Biochemist: This site on a Capnocytophaga adhesin mixes polar strands, charged side chains and a few hydrophobic patches. How does a nanobody compete with water for such a surface? Numbering is sequential along each chain.

The target: MTSSIITNRIKVNIASGSNAQSDYVTLEKGRCIGVYYLPITSYEPENAVEISLRDPQGNVIIEPVDYRDYKHKGGGYVQGMKQVNFECNNNKFQVSILSDTALTSDLKGELVLLIQRDCLCDNNPQ

The starting nanobody, our first baseline: QVQLVESGGGVVQPGRSLRLSCAASGFTLDNGIMGWYRQAPGKQRELVASIDVFMGRTVYADSVKGRFTISRDNSKNTMYLQMNSLKPEDTAVYYCATHRNDDDSENGEQHWGQGTQVTVSS

Modelled complex:
């Protein structure tokens, strides 16, 4: 019995002087079990910058919470991620990022979503 | 293609009101995040107000809270900024912007209008 794990990545790119980003992202079929923010630039806003995710029907899957909750916490790759649990089916989700003030530098990075795919090996006769 | 056109600016006396409009074409204002920004001479551009249309979340600069209201009218594909109790420090060029990608377009780009001047003087 094995499970395969893949990643889906959402670019974060909010220019200095702006405060928001909203994108559609297609998430591959599976169960999303973790999310973390991987910074590209060294800029770390000190104000609230909240990230949320909605499913294709518009339901909130990840409630708005500050980006620091998405920072990897160490202790193992999966263990250090923000723990989530939702199904994906090759369909579009909406990511929203909203800062409560205009950013003073470019915010660039990636949200990395860990998607577990069920893989049932046919070595168990039934 | 996305286009944003601001209107409604002008010269007014302190204490008066103006309503700015931002008409969008090439996409609908029923999804995403959009906002109003302003830039006064010699100052950096600053956030005035922003709205996540679907979740109904709004953000206002402290200097405009209680005086300005962001809103939209889906039937006209237009976003508004109602500016009440205007003060001389509100003098600036006001811009609207969107913060979303189309399904078919490049990631991460904002779309900005050309701006509308608001001048508050006694």
């Amino acid at each position: 019995m094995t499970s395969s794990i893949i990643t889906n990545r959402i670019k974060v790119n909010i220019a200095s002087g702006s405060n928001a980003q909203s994108d559609y992202v297609t998430l591959e079929k599976g169960r999303c079990i973790g999310v973390y923010y991987l910074p590209i630039t060294s800029y770390e806003p000190e104000n609230a910058v909240e990230i949320s995710l909605r499913d294709p029907q518009g339901n909130v899957i990840i409630e708005p919470v500050d980006y620091r909750d998405y920072k990897h916490k160490g202790g193992g790759y999966v263990q250090g991620m923000k723990q989530v649990n939702f199904e994906c089916n090759n369909n579009k989700f909406q990511v929203s990022i909203l800062s409560d003030t205009a950013l003073t530098s470019d915010l660039k990075g990636e949200l990395v979503l860990l998607i577990q795919r069920d893989c049932l090996c046919d070595n168990n006769p039934q | 293609q996305v286009q944003l056109v601001e209107s409604g600016g002008g010269v007014v006396q302190p204490g008066r009101s103006l309503r700015l409009s931002c008409a969008a074409s090439g996409f609908t204002l029923d999804n995403g995040i959009m906002g109003w920004y302003r830039q006064a001479p010699g100052k950096q551009r600053e956030l005035v107000a922003s709205i996540d249309v679907f979740m109904g979340r709004t953000v206002y600069a402290d200097s405009v809270k209680g005086r300005f209201t962001i809103s939209r009218d889906n039937s006209k594909n237009t976003m508004y900024l109602q500016m009440n109790s205007l003060k001389p420090e509100d003098t600036a060029v006001y811009y609207c912007a969107t913060h979303r990608n189309d399904d078919d377009s490049e990631n991460g780009e904002q779309h900005w209008g050309q701006g509308t001047q608001v001048t508050v003087s006694s």

Structural biologist: The structures are computed, so every binding effect is a prediction rather than a measurement.

Biochemist: Is the nanobody likely to gain or lose affinity with p.Val59Phe + p.Arg100Met?

Structural biologist: Likely to lose it. Val59 in CDR2 rests against target Leu98 and Asp100, while Arg100 in CDR3 only grazes the target. Phenylalanine may be too bulky, but the variant has no reliable pose to inspect.

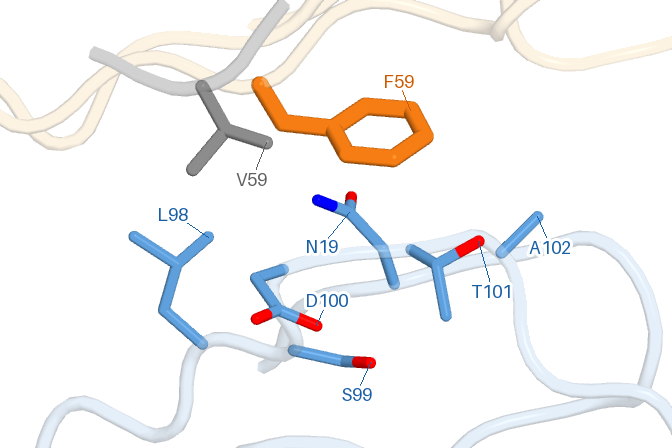
The p.Val59Phe edit near target Leu98 and Asp100, with the old side chain gray, the new orange and target residues blue. In every panel, a dashed line is a polar contact in that particular model; some don't hold up in repeat predictions, and the text doesn't count them.

Biochemist: Is p.Asn101Asp + p.Asp103Glu predicted to bind more strongly?

Structural biologist: No, it appears comparable, so the baseline stays. In CDR3, Asp101 trades hydrogen bonds to target Asp23 for a close approach of like charges, with no evident net cost. Glu103 preserves the salt bridge to target Lys92.

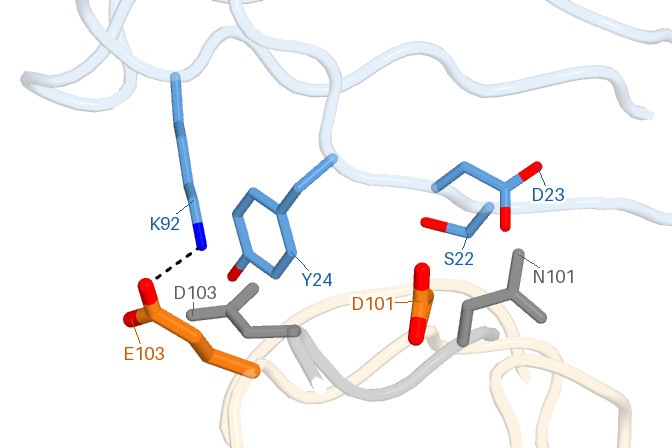
The p.Asn101Asp + p.Asp103Glu edits near target Asp23 and Lys92.

Biochemist: How is binding affected by p.Met55Thr + p.Asn101Arg?

Structural biologist: Negatively, in the prediction. Met55 in CDR2 covers target Val60 and Pro64, which threonine may not reach. Arginine could crowd the strand where Asn101 bonds to target Ser22 and Asp23, though the variant's placement is uncertain.

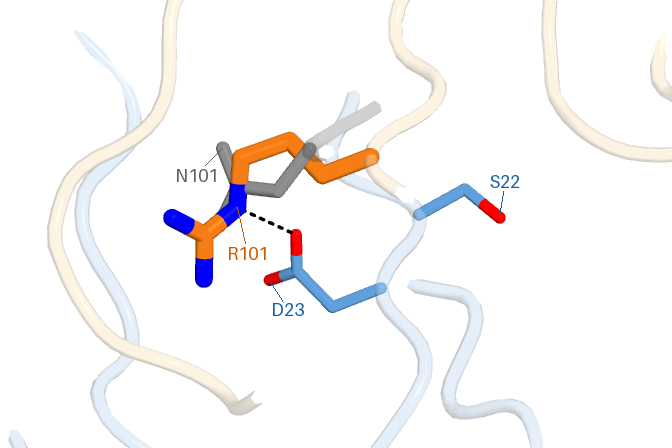
The p.Asn101Arg edit near target Ser22 and Asp23.

Biochemist: What happens with p.Asn31Leu + p.Val59Asn?

Structural biologist: Binding probably deteriorates sharply, and no dependable pose emerges. Leucine cannot make the hydrogen bond from CDR1's Asn31 to target Tyr24, and polar Asn59 may be a poor partner for target Leu98.

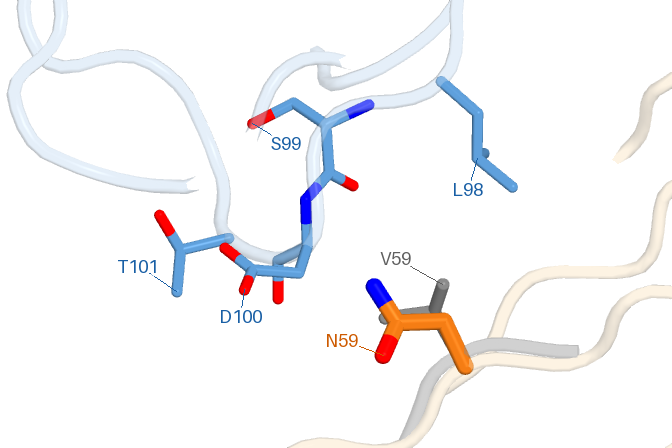
The p.Val59Asn edit, laid onto the baseline pose, near target Leu98 and Asp100.

Biochemist: Is p.Val59Asn + p.His99Phe bad news for binding?

Structural biologist: Yes, predicted binding suffers. Besides giving up Val59, it removes CDR3's His99, which hydrogen-bonds to target Ser18 and the Ala20 backbone. A phenyl ring cannot do that, but without a trustworthy pose the cause remains open.

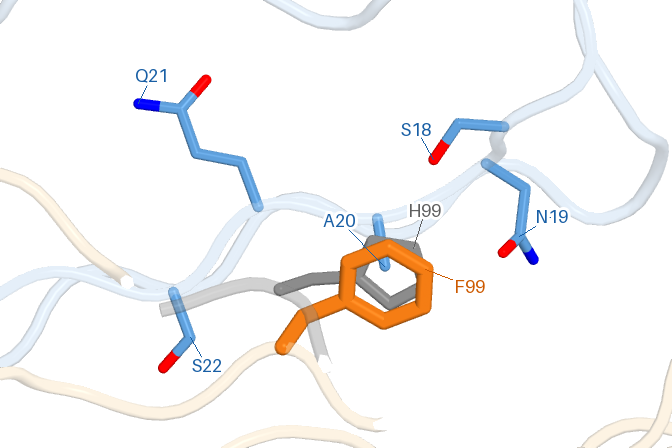
The p.His99Phe edit near target Ser18 and Ala20.

Biochemist: Should p.Ile33Tyr + p.Arg57Met gain or lose affinity?

Structural biologist: It likely loses a great deal. Ile33 in CDR1 nestles against target Ala20, Ser22 and Leu98, where tyrosine may not fit. Methionine also forfeits the salt bridge from CDR2's Arg57 to target Glu50. The new arrangement is unresolved.

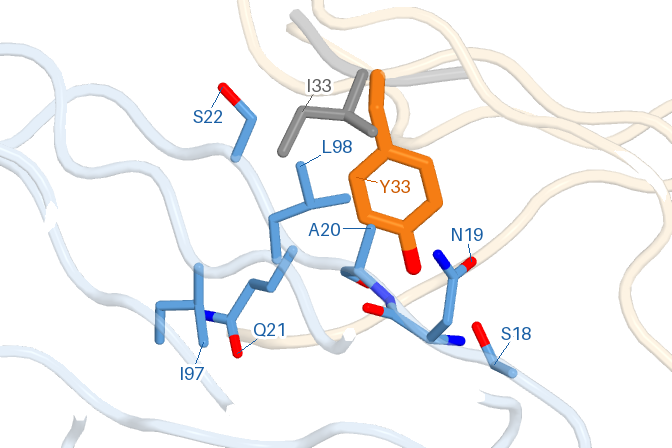
The p.Ile33Tyr edit, laid onto the baseline pose, near target Ala20, Ser22 and Leu98.

Biochemist: Is p.Asn101Gly + p.Asp103Gln predicted to bind more strongly?

Structural biologist: Yes, it appears far stronger and becomes the baseline. Gly101 keeps the backbone bonds to target Ser22 and Asp23 and adds one to Tyr24. Gln103 hydrogen-bonds to target Asp23 and the Lys11 and Tyr24 backbones, and lies against Ile10 and Val25. Binder Asp102 inherits the salt bridge to target Lys92, while binder Asp104 bonds to target Thr26. Glycine's flexibility and the removal of a negative charge may together let CDR3 settle along this strand.

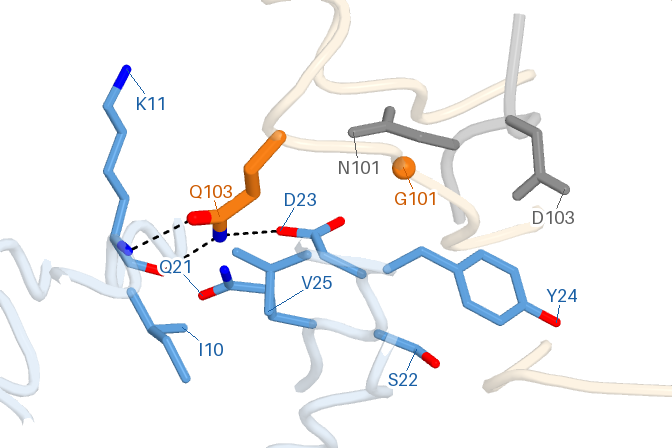
The p.Asn101Gly + p.Asp103Gln edits near target Lys11, Asp23 and Tyr24, with the old binder laid onto the new pose.

Biochemist: How does p.Asn31Gln affect binding?

Structural biologist: Hardly at all in the model, so it isn't kept. The longer amide only brushes target Tyr24, suggesting that Asn31's hydrogen bond there contributes little.

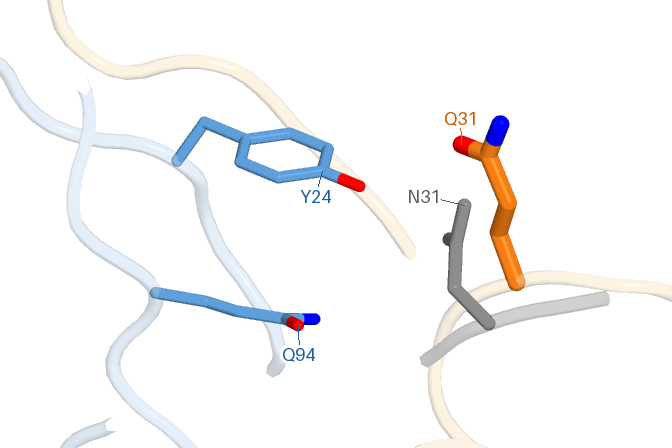
The p.Asn31Gln edit near target Tyr24 and Gln94.

Biochemist: What happens when the binder carries p.Phe54Asn + p.Asp102Asn?

Structural biologist: Binding probably improves, and both edits join the baseline. Asn54 in CDR2 retains phenylalanine's contact with target Arg54 and adds a hydrogen bond to target Gln94, so an amide may suit this polar patch. Asn102 gives up the salt bridge to target Lys92. Neither edit can be credited alone.

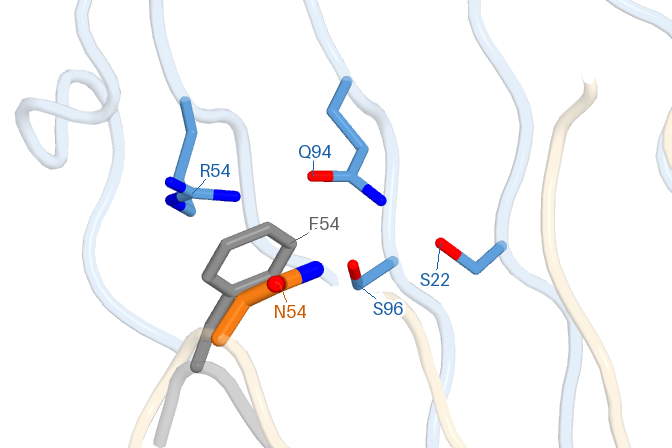
The p.Phe54Asn edit near target Arg54 and Gln94.

Biochemist: Does p.Met55Phe + p.Gln103Asp hurt binding?

Structural biologist: No, it is predicted to be neutral, and the baseline stands. Phe55 keeps methionine's contacts and adds target Ser52. Gln103, which in this baseline hydrogen-bonds to target Tyr24 and Lys92, becomes an aspartate that scarcely reaches either. A gain and a loss may cancel.

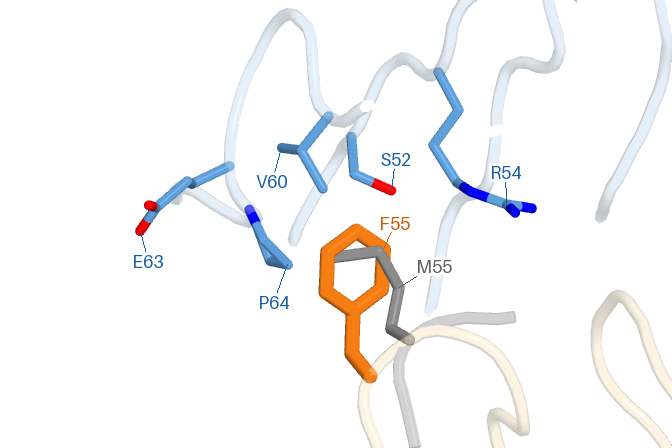
The p.Met55Phe edit near target Ser52, Arg54, Val60 and Pro64.

Biochemist: Is affinity likely to rise or fall with p.Asn31Ser + p.Ile33Thr?

Structural biologist: Likely to fall. Ser31 loses the hydrogen bonds to target Tyr24 and Gln94, and Thr33 holds target Ala20 but loses Leu98. The shorter side chains seem to fill the site less well.

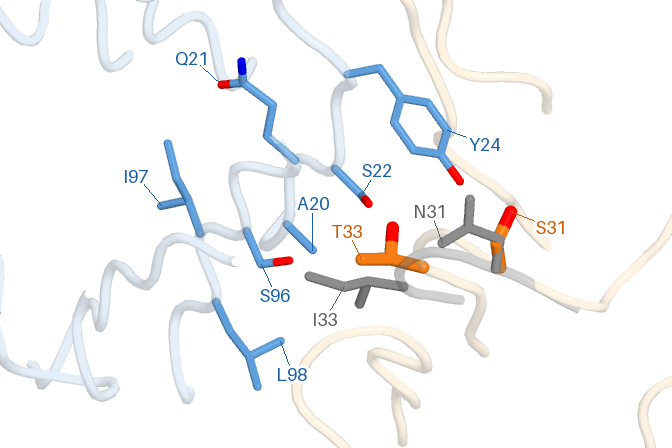
The p.Asn31Ser + p.Ile33Thr edits near target Ala20, Tyr24 and Leu98.

Biochemist: Is p.Val59Asn + p.His99Arg expected to bind more tightly?

Structural biologist: No, it appears much weaker. Val59 sits against target Asp100 and His99 against target Ala20. An amide and a long, charged side chain may disturb that packing, but no convincing pose shows how.

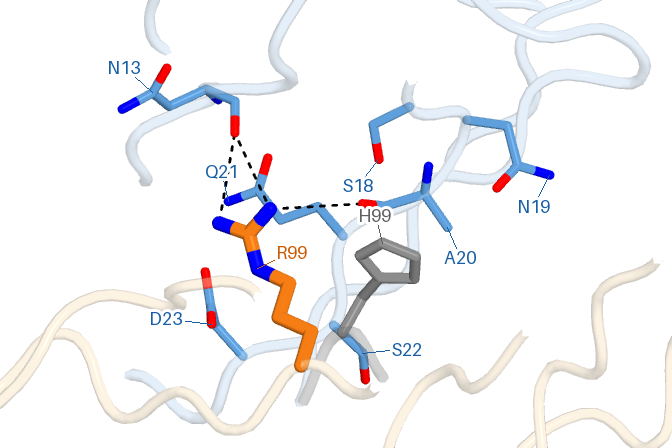
The p.His99Arg edit near target Ser18, Ala20 and Gln21.

Biochemist: How is binding affected by p.Arg100Tyr?

Structural biologist: Positively, by prediction, and Tyr100 enters the baseline. Arginine merely skims target Ser22 and Asp23, whereas tyrosine lies against target Tyr24. This aromatic contact may steady the loop, since Gly101 regains its backbone bond to target Tyr24 and Gln103 its contacts with target Lys11.

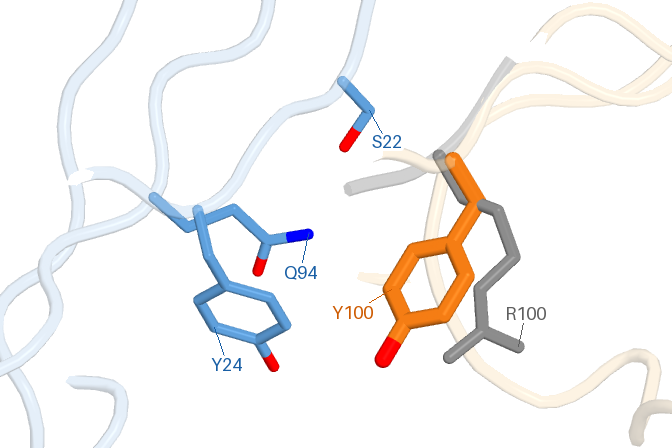
The p.Arg100Tyr edit near target Ser22 and Tyr24.

Biochemist: What happens with p.Ile33Phe + p.Tyr100Asn?

Structural biologist: Binding probably drops steeply. Phe33 misses target Leu98, and Asn100 loses the packing against target Tyr24. Shape may matter as well as hydrophobicity at binder position 33, though the edits aren't separated.

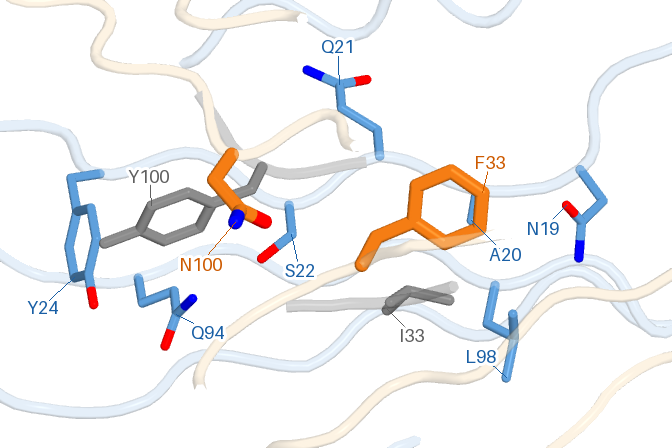
The p.Ile33Phe + p.Tyr100Asn edits near target Ala20, Tyr24 and Leu98.

Biochemist: Is p.Ile33Ser + p.Arg57Asn bad news?

Structural biologist: Yes, modelled binding suffers badly. Ser33 hardly reaches the patch that isoleucine covers. Asn57 touches target Leu98 but loses Pro64 and the Glu50 salt bridge, so lost packing and lost charge pairing could both contribute.

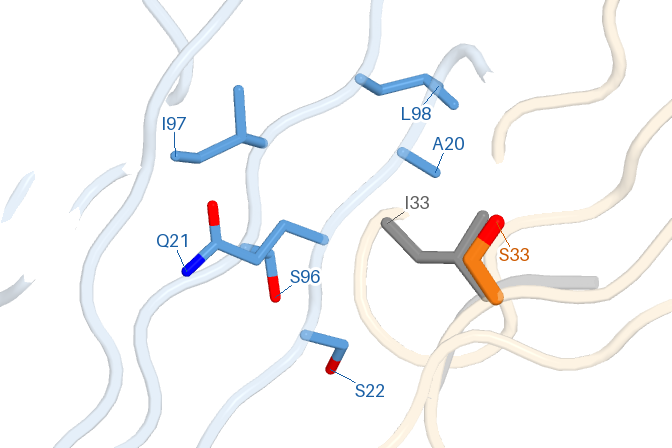
The p.Ile33Ser edit near target Ala20, Ser22 and Leu98.

Biochemist: Does p.Tyr100Val + p.Gly101Asn gain or lose affinity?

Structural biologist: It likely loses affinity. Val100 still meets target Tyr24, but has no ring to offer. Asn101 loses the backbone bond to target Ser22, although binder His99 picks one up. The rearranged loop may fit less well.

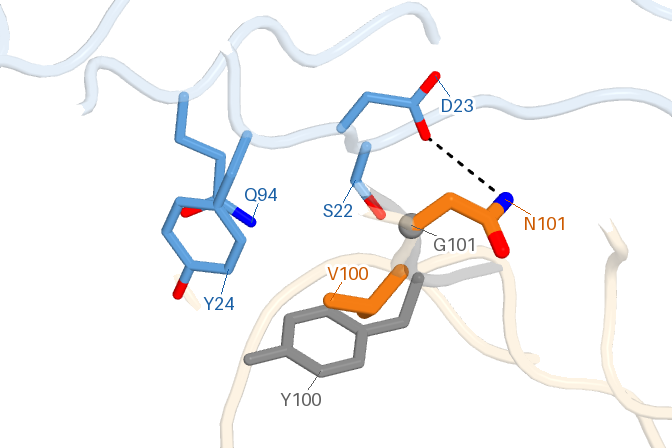
The p.Tyr100Val + p.Gly101Asn edits near target Ser22 and Tyr24.

Biochemist: Is p.Asp104Trp predicted to bind more strongly?

Structural biologist: No, it appears far weaker. Asp104 in CDR3 contacts target Val25, hydrogen-bonds to Thr26 and pairs with Lys92. Tryptophan finds no stable contact, and binder Gly101 and Gln103 lose hydrogen bonds too, suggesting that the aspartate anchors the loop.

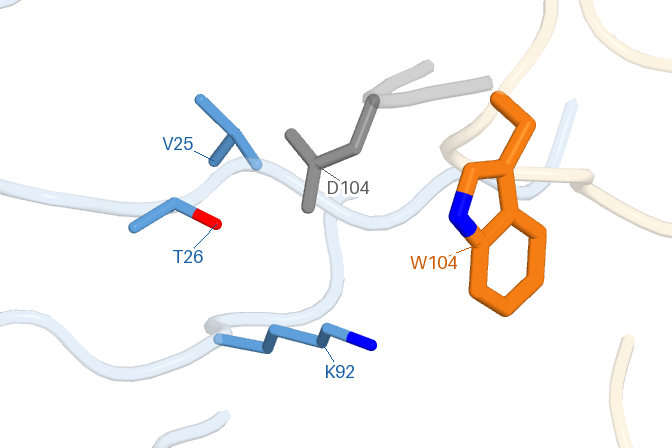
The p.Asp104Trp edit near target Val25, Thr26 and Lys92.

Biochemist: How does p.Gly101Asn + p.Asn102Asp affect binding?

Structural biologist: Very negatively, in the prediction. Asn101 loses the backbone bond to target Ser22, while Asp102 restores a salt bridge to target Lys92. Those contacts don't fully explain so large a drop.

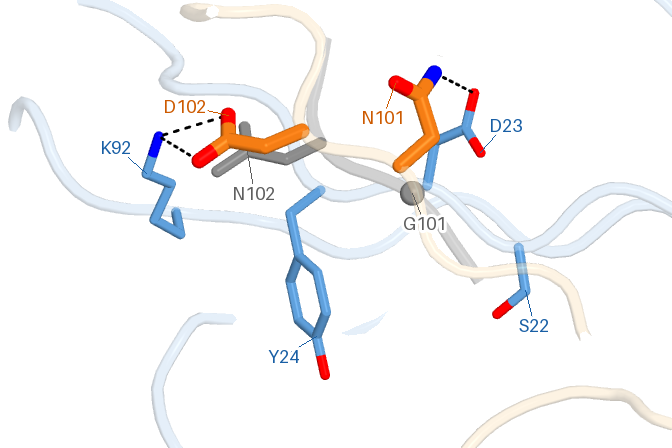
The p.Gly101Asn + p.Asn102Asp edits near target Ser22, Asp23 and Lys92.

Biochemist: Which design ranks best overall?

Structural biologist: The one carrying p.Phe54Asn + p.Arg100Tyr + p.Asn101Gly + p.Asp102Asn + p.Asp103Gln. It is predicted to bind far better than the start, with a confidently modelled interface.

Its sequence: QVQLVESGGGVVQPGRSLRLSCAASGFTLDNGIMGWYRQAPGKQRELVASIDVNMGRTVYADSVKGRFTISRDNSKNTMYLQMNSLKPEDTAVYYCATHYGNQDSENGEQHWGQGTQVTVSS

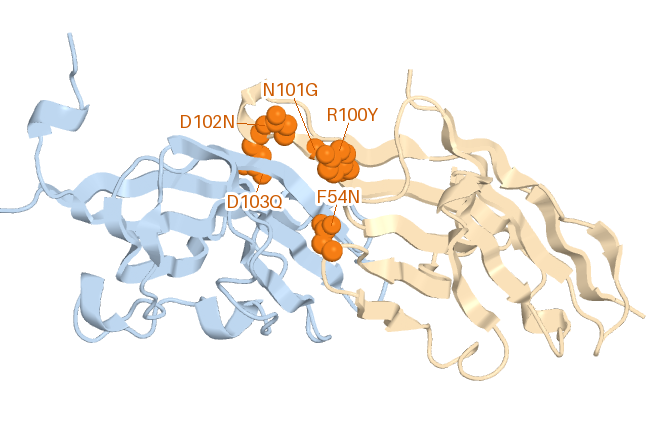
The whole complex, with the target pale blue, the binder pale orange and side chains that differ from the start as orange spheres.

Biochemist: So what does this target want from a binder?

Structural biologist: The predictions favor a CDR3 that pairs backbone to backbone with the target strand around Ser22 and Tyr24. Single edits support an aromatic Tyr100 against target Tyr24, and a small, acidic Asp104 at target Thr26 and Lys92. Paired edits point to flexible Gly101 and neutral amides at binder positions 54, 102 and 103.

Also on paired evidence, they favor keeping branched, hydrophobic Ile33 and Val59 around target Leu98, Arg57 opposite target Glu50, and His99 at target Ala20. Binder position 31 tolerates glutamine, and position 55 seems to accept methionine or phenylalanine. They disfavor shrinking or enlarging Ile33, making Val59 polar, neutralizing Arg57, giving Gly101 a side chain, or putting a bulky ring in place of Asp104.